# Designing a minibinder against nitrogen regulation protein C, one mutation at a time

The target is nitrogen regulation protein C from *Dermatophilus congolensis*, possibly a single domain of it.

Target sequence: MTVIKVGLVDDQELFTSGLALIVDSQKDLAACWQARNGREALDCQAATRADVTLMDVRMPVMNGLQAIKRWFGGRVIVLTTFDDEDYLTEALAHGASGFLVKDSAPRDILAAVRTVHAGDAVISPRSTRQLLARVQPVLRSSTGVAQATQRVGLTAREVEVLTLVASGLSNAEIAEKLWISLPTVKTHVSQVFHKTGSRDRVQAVLWACAHGVITRDKLLKELMLATDVPL

Starting binder, 78 residues: SSSSVKRFTFTFDDDDGNKGEVVLFLDKSGNAQVFYLRKSDDDDFYDLEYFAEFKNLKESEVGEIARAVVEFVRRRLR

Structure prediction before any mutation:
């Protein structure tokens, strides 16, 4: 049985101790290291690769944003006590796969770890509102969108798949909507990620928004679905 | 931990005879996190039943808090 290795990064030892207990109490999770700042986190990650890391933003020595810019070998969920607008947009742009407030219930934090490990993204409802306030509307002509997608080599089918990914559909839902097999959808999704330079679904959605493939309203819907996990 | 956080563990039987644990972490400033964990049907795993935070907690008060958490959870489960 393969367990999800979880890294914990926060300068408050009380918080990381509690999270380690919660993580270790779950049969599918294991806390593999704890770090007190971004430098320690990078050192720990180099020594033992965590699959998912819960990382506080505001820390001494090296803050979470600086650590995310250098991150490798796993996914990052940002935790913060406030939805800081400067950190949210920049953290997601540099590859964070989720953004939650630290006062989230432990059950919600654990669910986010599992969601991010499965290749999806997660953001709290509170952080969703701040992300939406900072996402610039992208008004592009149909010609501008076609140029962007052609420039990176997306086929017409791949553009269609990207549009559905960015609209919040799962791979299974895309397969159903397009009447194609799930393995075929996975192949298309993999090619879309490769061609757009996207390491994961969140980056592909952001690419689609930045190049006008999806509107702000659709990005809003996708982010609200990603944070809609009951207690 | 060897640094600034102390861990306290209290075991209790719930009303159904299942084993439960209250785990409390206390830092030097009196901030505490308290977890009520119930042992699952799989003896190796626990379900989180309750979580609370406290401020200005003295180490001498830890036992009272643990008992209060047990009573609170028991009342909610009835």
């Amino acid at each position: 049985m393969t367990v999800i290795k979880v890294g914990l990064v926060d300068d408050q030892e009380l918080f990381t101790s509690g999270l380690a207990l919660i993580v270790d109490s779950q049969k599918d999770l294991a806390a593999c290291w704890q770090a007190r700042n971004g430098r320690e986190a990078l050192d720990c990650q180099a020594a033992t690769r965590a699959d998912v890391t819960l990382m506080d933003v505001r820390m001494p020595v090296m803050n979470g944003l600086q650590a995310i810019k250098r991150w490798f070998g796993g996914r990052v969920i940002v935790l913060t006590t406030f939805d800081d607008e400067d950190y949210l947009t920049e953290a997601l742009a540099h590859g964070a796969s989720g953004f939650l407030v630290k006062d989230s219930a432990p059950r919600d934090i654990l669910a986010a770890v599992r969601t991010v490990h499965a290749g999806d993204a997660v953001i709290s409802p509170r952080s969703t509102r701040q992300l939406l306030a900072r996402v610039q509307p992208v008004l592009r002509s149909s010609t501008g969108v076609a140029q962007a997608t052609q420039r990176v080599g997306l086929t017409a089918r791949e553009v269609e798949v990207l549009t559905l990914v960015a609209s919040g559909l799962s791979n299974a839902e895309i397969a159903e909507k397009l009447w194609i097999s799930l393995p075929t959808v996975k192949t298309h999704v993999s090619q879309v990620f490769h061609k757009t330079g996207s390491r994961d679904r969140v980056q592909a959605v952001l690419w689609a928004c930045a190049h006008g493939v999806i509107t702000r309203d659709k990005l809003l819907k996708e982010l609200m679905l990603a944070t809609d996990v009951p207690l | 931990s060897s640094s600034s956080v102390k861990r306290f563990t209290f075991t209790f039987d719930d009303d159904d005879g299942n084993k439960g644990e209250v785990v409390l972490f206390l830092d030097k400033s009196g901030n505490a996190q308290v977890f009520y964990l119930r042992k699952s049907d799989d003896d190796d795993f626990y379900d989180l039943e309750y979580f609370a935070e406290f401020k200005n907690l003295k180490e001498s008060e830890v036992g009272e808090i643990a008992r209060a958490v047990v009573e609170f959870v028991r009342r909610r489960l009835r």

All structures and binding effects described here are computed predictions; none has been measured in a laboratory.

## The loop and strand beside S25, Q26 and K27

What happens when two neighboring aromatic residues of the binder change together, F45→N in a loop and Y46→W at the start of strand 4? The double mutant comes out ahead in the prediction, so both mutations are kept. It becomes the working design, the one from which the next mutants are made. F45 lay against the target's Q26 and K27 without hydrogen bonds. N45 still touches Q26, and its side chain now hydrogen-bonds to Q26 and to the backbone of K27. W46 keeps the backbone pairing with the target's S25 that Y46 had, adds contact with S25 and gains a backbone hydrogen bond to Q26. F51, further along the strand, loses its contact with the target's P106. A polar side chain probably suits the polar Q26 better than a phenyl ring does, but the two mutations' shares can't be separated here.

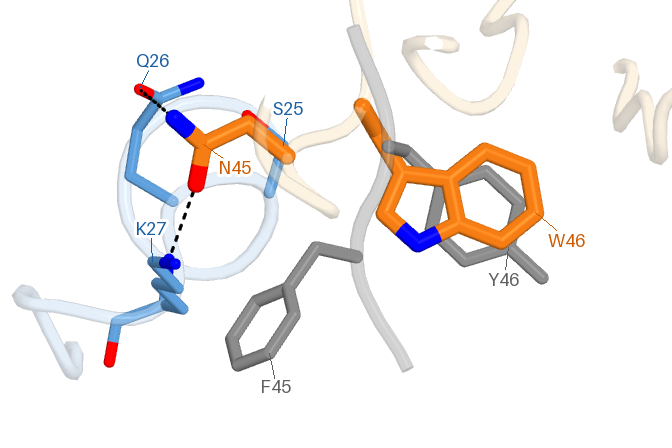
F45→N + Y46→W beside the target's S25, Q26 and K27, with old side chains in gray, new ones in orange and target residues in blue. In every panel, a dashed line is a polar contact in that particular model; the text follows the consensus of the predictions, so the two can differ.

## Across the sheet, from L14 to L21

Does a small hydroxyl matter in the middle of strand 3, where A32→S adds one? The mutation is predicted to be harmless, with no real change either way, and the working design stays as it is. A32 only brushes the target's L14, and S32 does the same. Serine is nearly as small as alanine, which probably explains why so little changes.

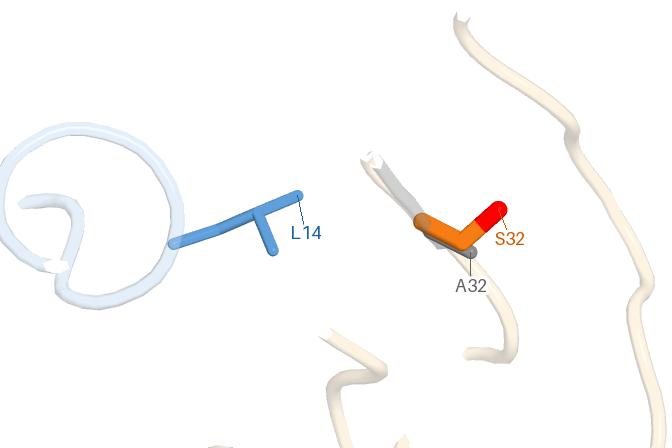
A32→S near the target's L14.

Can two strand positions take more polar side chains at once, with V23→K on strand 2 and W46→T on strand 4? This mutant falls far behind in the prediction and is dropped. In the working design, V23 rests against the target's L21, while W46 covers S25 and hydrogen-bonds through its backbone to S25 and Q26. With both replaced, the model no longer settles on a trustworthy placement, so there are no new contacts to read. A charged lysine is a likely mismatch for greasy L21, though the loss of the tryptophan could matter as much or more.

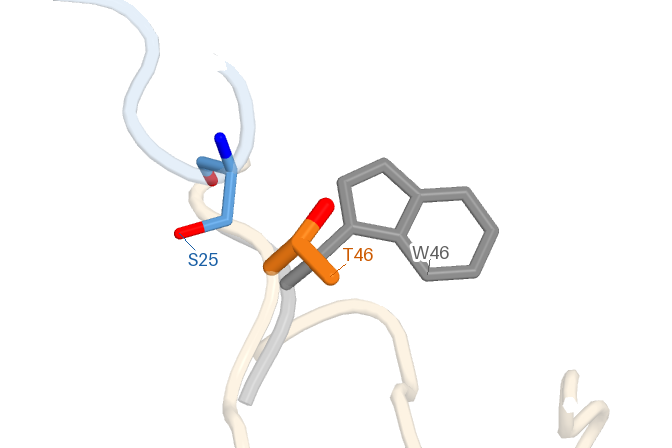
W46→T, one of the mutant's two mutations, near the target's S25.

What does removing a negative charge do at E21→Q, on strand 2? The mutant comes out ahead in the prediction, and Q21 joins the working design. Neither the glutamate nor the glutamine makes a steady contact with the target, so the interface offers no explanation for the gain. All that can be said is that a charged side chain has given way to a neutral one of similar size.

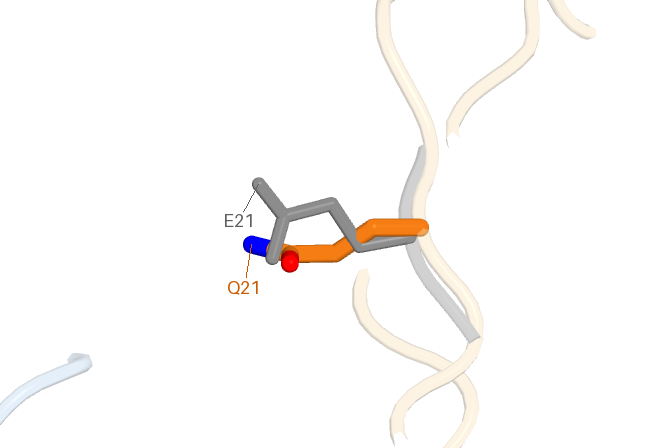
E21→Q on the binder, with no target residue close enough to be drawn.

How much does the aromatic ring count at F25→L, also on strand 2? The mutant comes out plainly behind, and F25 stays. The phenylalanine reaches three residues on one target helix: S17, G18 and L21. The leucine keeps only S17. Nearby, L37 lets go of L21, and W46 loses a backbone hydrogen bond to S25. Leucine is greasy too, but it is smaller and has no ring, so it probably covers too little of the helix.

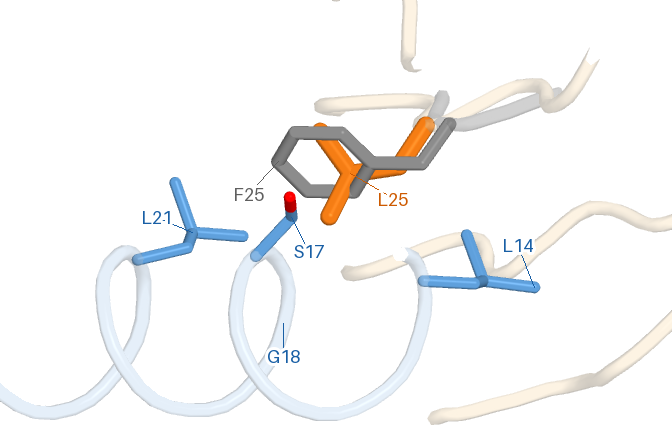
F25→L facing the target's L14, S17, G18 and L21.

Would a ring serve better on strand 3, at L37→F? This mutant is predicted to be very harmful, and the leucine is kept. L37 sits against the target's L21, and with phenylalanine in its place the model finds no placement it can stand behind. Both side chains are greasy, so the likelier trouble is the added bulk.

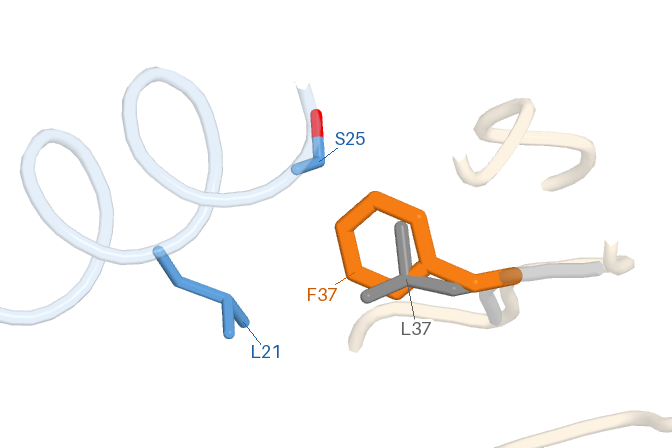
L37→F near the target's L21 and S25.

And if two greasy positions both receive larger aromatic side chains, F25→W on strand 2 and L48→Y on strand 4? The double mutant drops far behind the working design and is not carried forward. F25 covers S17, G18 and L21 of the target, while L48 touches I22 and P106. None of those contacts can be traced in the mutant, whose position on the target is uncertain. Extra size at one or both sites may be to blame, but the pair doesn't show which.

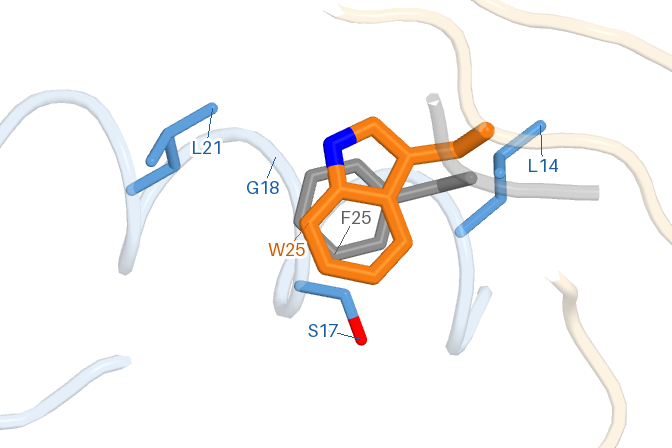
F25→W, one of the mutant's two mutations, facing the target's L14, S17, G18 and L21.

Position 32 has already been tried with a small polar residue. What about a large greasy one, A32→L? It comes out behind in the prediction, and alanine remains. The light touch that A32 had on the target's L14 is gone, and L32 makes no steady contact in its place. Leucine and L14 are chemically alike, so the problem is more plausibly size: there may be little room here for a longer side chain.

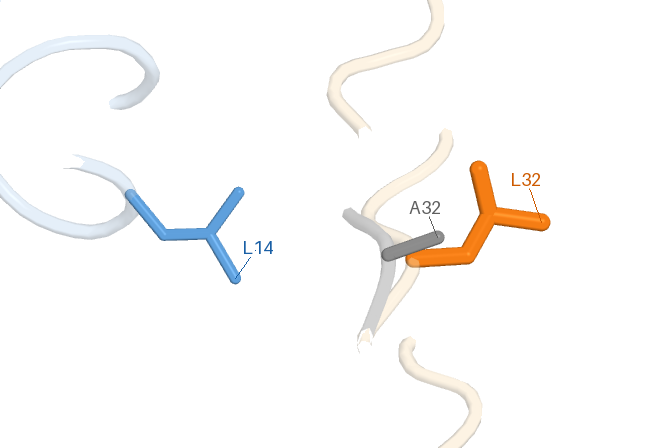
A32→L near the target's L14.

## Strand 4, between S25 and P106

Is tryptophan itself important on strand 4, or will another aromatic residue do, as in W46→Y? The mutation is predicted to be very harmful, so W46 stays. W46 lies against the target's S25 and makes backbone hydrogen bonds to S25 and Q26; the tyrosine mutant has no dependable placement. Tryptophan's larger ring system may supply surface that this version of the binder relies on. Tyrosine isn't unworkable in every setting, though, since the starting design carried it alongside F45.

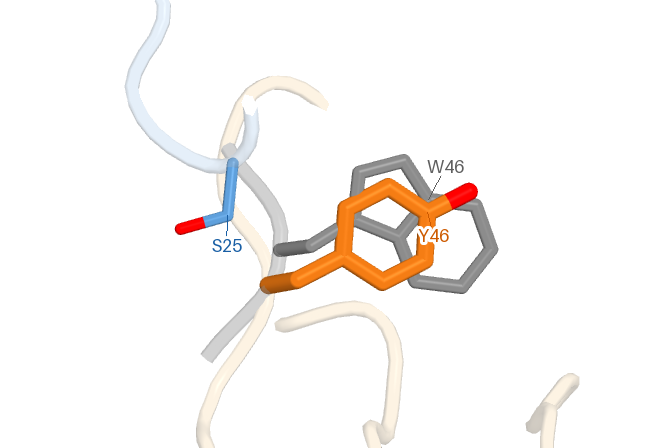
W46→Y near the target's S25.

What if the loop and the strand change together, with D44→H next to N45 and L48→N further along? The double mutant lands far behind, and neither mutation is kept. This time the contacts can be read, and some are new. H44 rests on the target's K27, where D44 had only grazed S25. N48 hydrogen-bonds to S25 and still touches P106, but it no longer reaches I22 as L48 did. W46 also loses a backbone hydrogen bond to S25. Polar asparagine is probably a poor stand-in for leucine beside I22 and P106, but the histidine may share the blame.

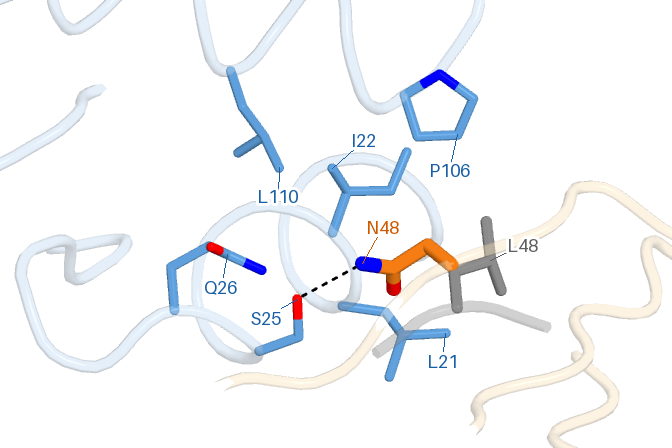
L48→N, one of the mutant's two mutations, among the target's L21, I22, S25, Q26, P106 and L110.

Suppose position 48 stays greasy but shrinks, as in L48→V? The mutant comes out ahead in the prediction, and V48 enters the working design. The contacts seem to argue the other way. V48 keeps P106 but gives up I22, and W46 loses its packing against S25 along with one of its backbone hydrogen bonds there. Nothing listed at the interface accounts for the improvement, which is a useful reminder that fewer contacts need not mean a worse prediction.

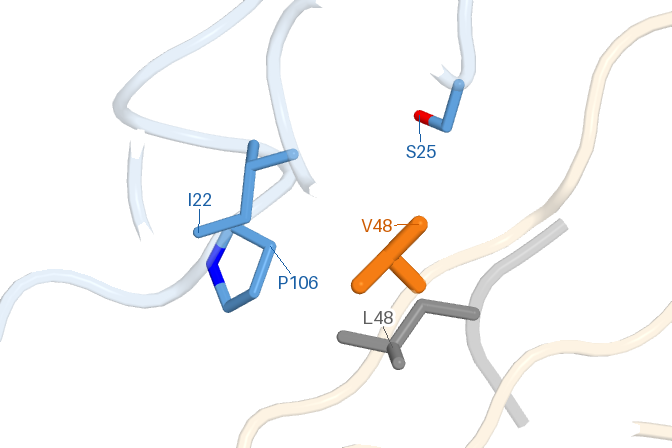
L48→V near the target's I22, S25 and P106.

## The binder's surface over L14

Can a bigger side chain capture more of the target from strand 3, at N31→Y? The contacts grow, yet the prediction hardly moves, and the working design is left unchanged. N31 merely grazes the target's L14, whereas Y31 lies against both L14 and F15. F25 and D27 on the neighboring strand also pick up contact with L14. Whatever the aromatic ring gains there may be offset by a cost that the contacts don't reveal.

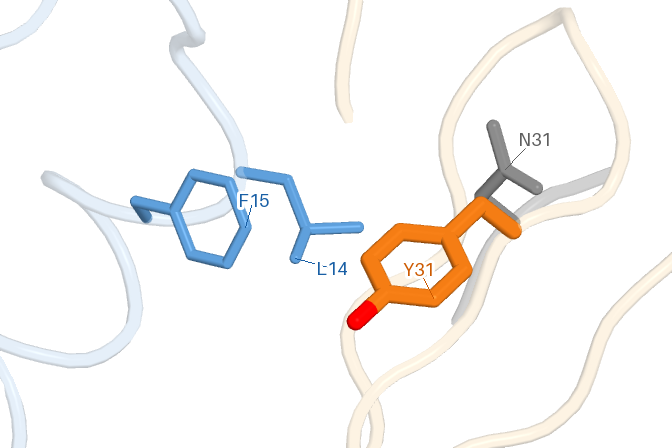
N31→Y near the target's L14 and F15.

What does a reversal of charge do on strand 2, at D27→R? It is predicted to be very harmful, and the aspartate stays. D27 only skims L14, so the old contact gives little warning of such a large effect. The mutant has no reliable placement of its own. Arginine is much longer than aspartate, and a long charged side chain may be hard to accommodate beside greasy L14.

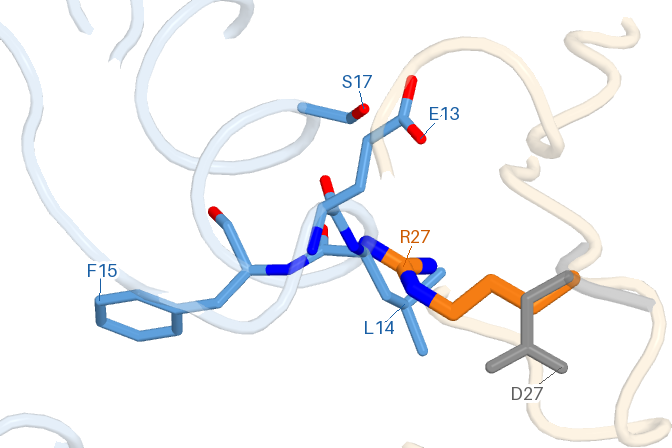
D27→R laid onto the earlier design's pose, near the target's E13, L14, F15 and S17.

How does the sheet respond when greasy side chains change on two strands, V5→A on strand 1 and L37→H on strand 3? The double mutant falls far behind and is set aside. V5 covers the target's E13 and L14, and L37 touches L21; in the mutant, neither residue has a trustworthy position. Alanine offers less surface than valine, and histidine is more polar than leucine. Phenylalanine at position 37 was also very harmful in the prediction, so that site looks demanding, but this pair can't show what V5→A does alone.

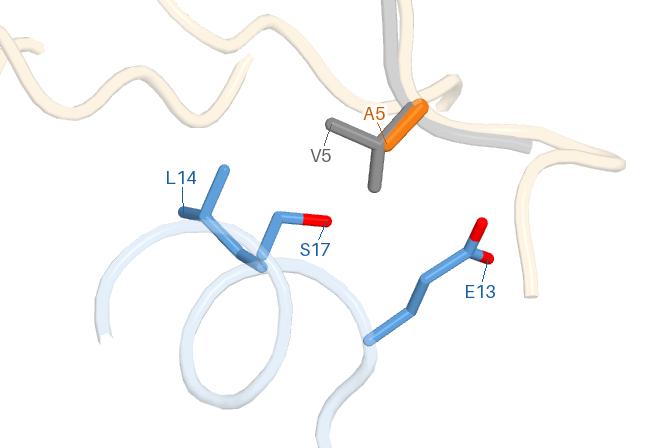
V5→A, one of the mutant's two mutations, near the target's E13, L14 and S17.

Does the middle of strand 3 prefer a polar or a greasy partner for L14, as tested by Q33→M? The mutant comes out ahead in the prediction, and M33 is carried forward. Glutamine and methionine both lie against L14, so the contact survives while its character changes. Elsewhere, W46 regains its packing and backbone hydrogen bond at S25, and F51 again touches P106. Methionine's greasy side chain is probably the better match for leucine.

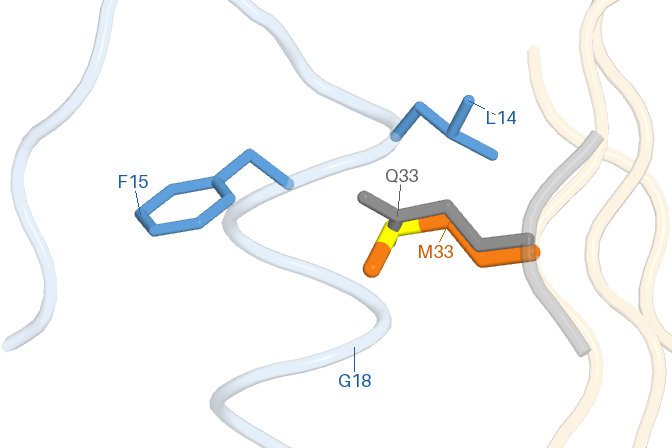
Q33→M near the target's L14, F15 and G18.

## K27 and the helix once more

Would a slightly longer acid make better use of the target's lysine, with D44→E in the loop? The prediction barely shifts, so D44 stays. D44 just grazes K27, while E44 reaches it and forms a salt bridge. At the same time, N45 loses its hydrogen bond to Q26. The opposite charges suit each other, but the new attraction may simply be paying for the lost bond.

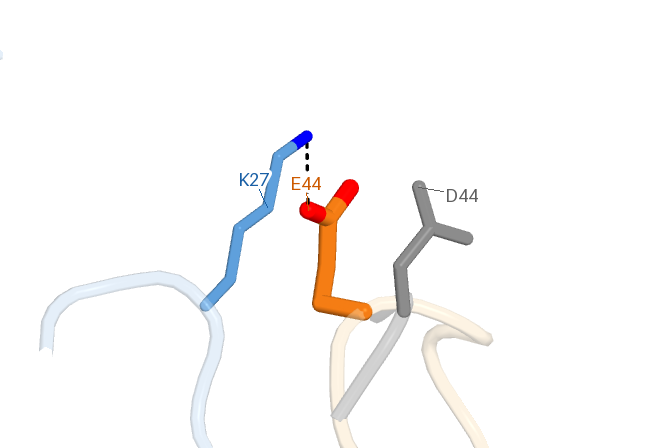
D44→E near the target's K27.

What follows from trimming polar side chains at R7→N on strand 1 and N45→A in the loop? This pair is predicted to be very harmful, and both original residues remain. R7 only brushes the target's L21, while N45 holds Q26 and the backbone of K27 through its side chain. The model gives no dependable placement for the mutant. Alanine can't make those side-chain hydrogen bonds, nor does it have the bulk of the original F45, which makes it a plausible culprit, but R7→N hasn't been tested separately.

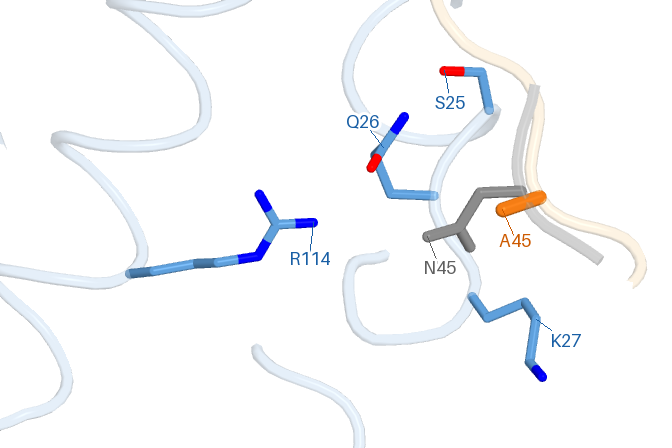
N45→A, one of the mutant's two mutations, near the target's S25, Q26, K27 and R114.

Now that V48 and M33 are in place, how does F25→L fare in the new setting? It again comes out plainly behind, and F25 is retained. As before, leucine holds S17 but loses G18 and L21. V5 gains contact with S17 and Y50 with P106, while W46 loses a backbone hydrogen bond to S25 and F51 leaves P106. The same inference holds in both settings: leucine is probably too small to replace the ring.

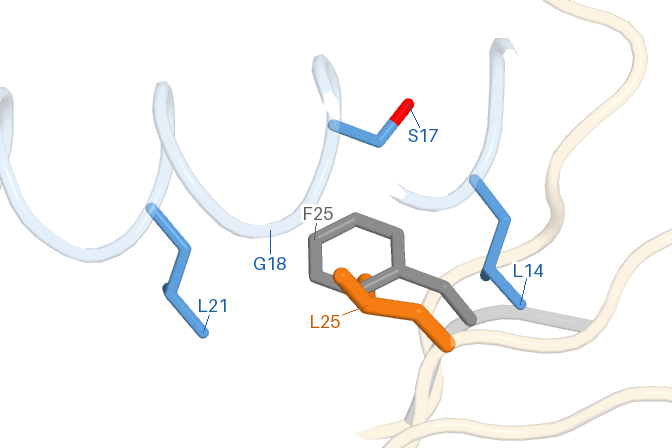
F25→L in the later design, facing the target's L14, S17, G18 and L21.

The overall best is therefore the working design with E21→Q, Q33→M, F45→N, Y46→W and L48→V, predicted to be far better than the start.

Final binder: SSSSVKRFTFTFDDDDGNKGQVVLFLDKSGNAMVFYLRKSDDDDNWDVEYFAEFKNLKESEVGEIARAVVEFVRRRLR

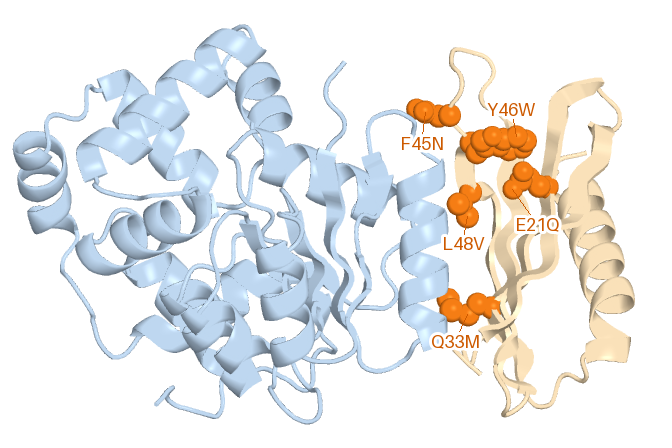
The whole final complex, with the target in pale blue, the binder in pale orange and the side chains that differ from the start as orange spheres.

## What this target wants from a binder

The predictions favor a greasy sheet laid against the helix that carries L14, G18 and L21. F25 is the best-supported anchor: leucine falls behind twice, and tryptophan fails in company with L48→Y. At position 33, methionine is favored over glutamine against L14. V5, V23 and F35 also cover this helix, but V5 and V23 were changed only in pairs, and F35 was never tested. L37 should stay leucine, since phenylalanine alone is very harmful in the prediction.

Near S25, Q26 and K27, the favored pair is N45 with W46. Asparagine offers hydrogen bonds, and tryptophan is strongly preferred over tyrosine once N45 is present. The evidence against alanine at 45 and threonine at 46 comes only from double mutants. Beside P106, a compact greasy residue is favored at 48: valine beats leucine, while asparagine and tyrosine appear only in failed pairs.

At the edges, S3 and S4 hydrogen-bond to E13 but remain untested. Position 32 is best kept small, and D27 should not become arginine. Glutamine is favored over glutamate at 21, for reasons the contacts don't show.

The broader lesson is to match greasy with greasy and polar with polar, and to be wary of added bulk. New contacts are not a goal in themselves: N31→Y and D44→E both gain some without improving the prediction.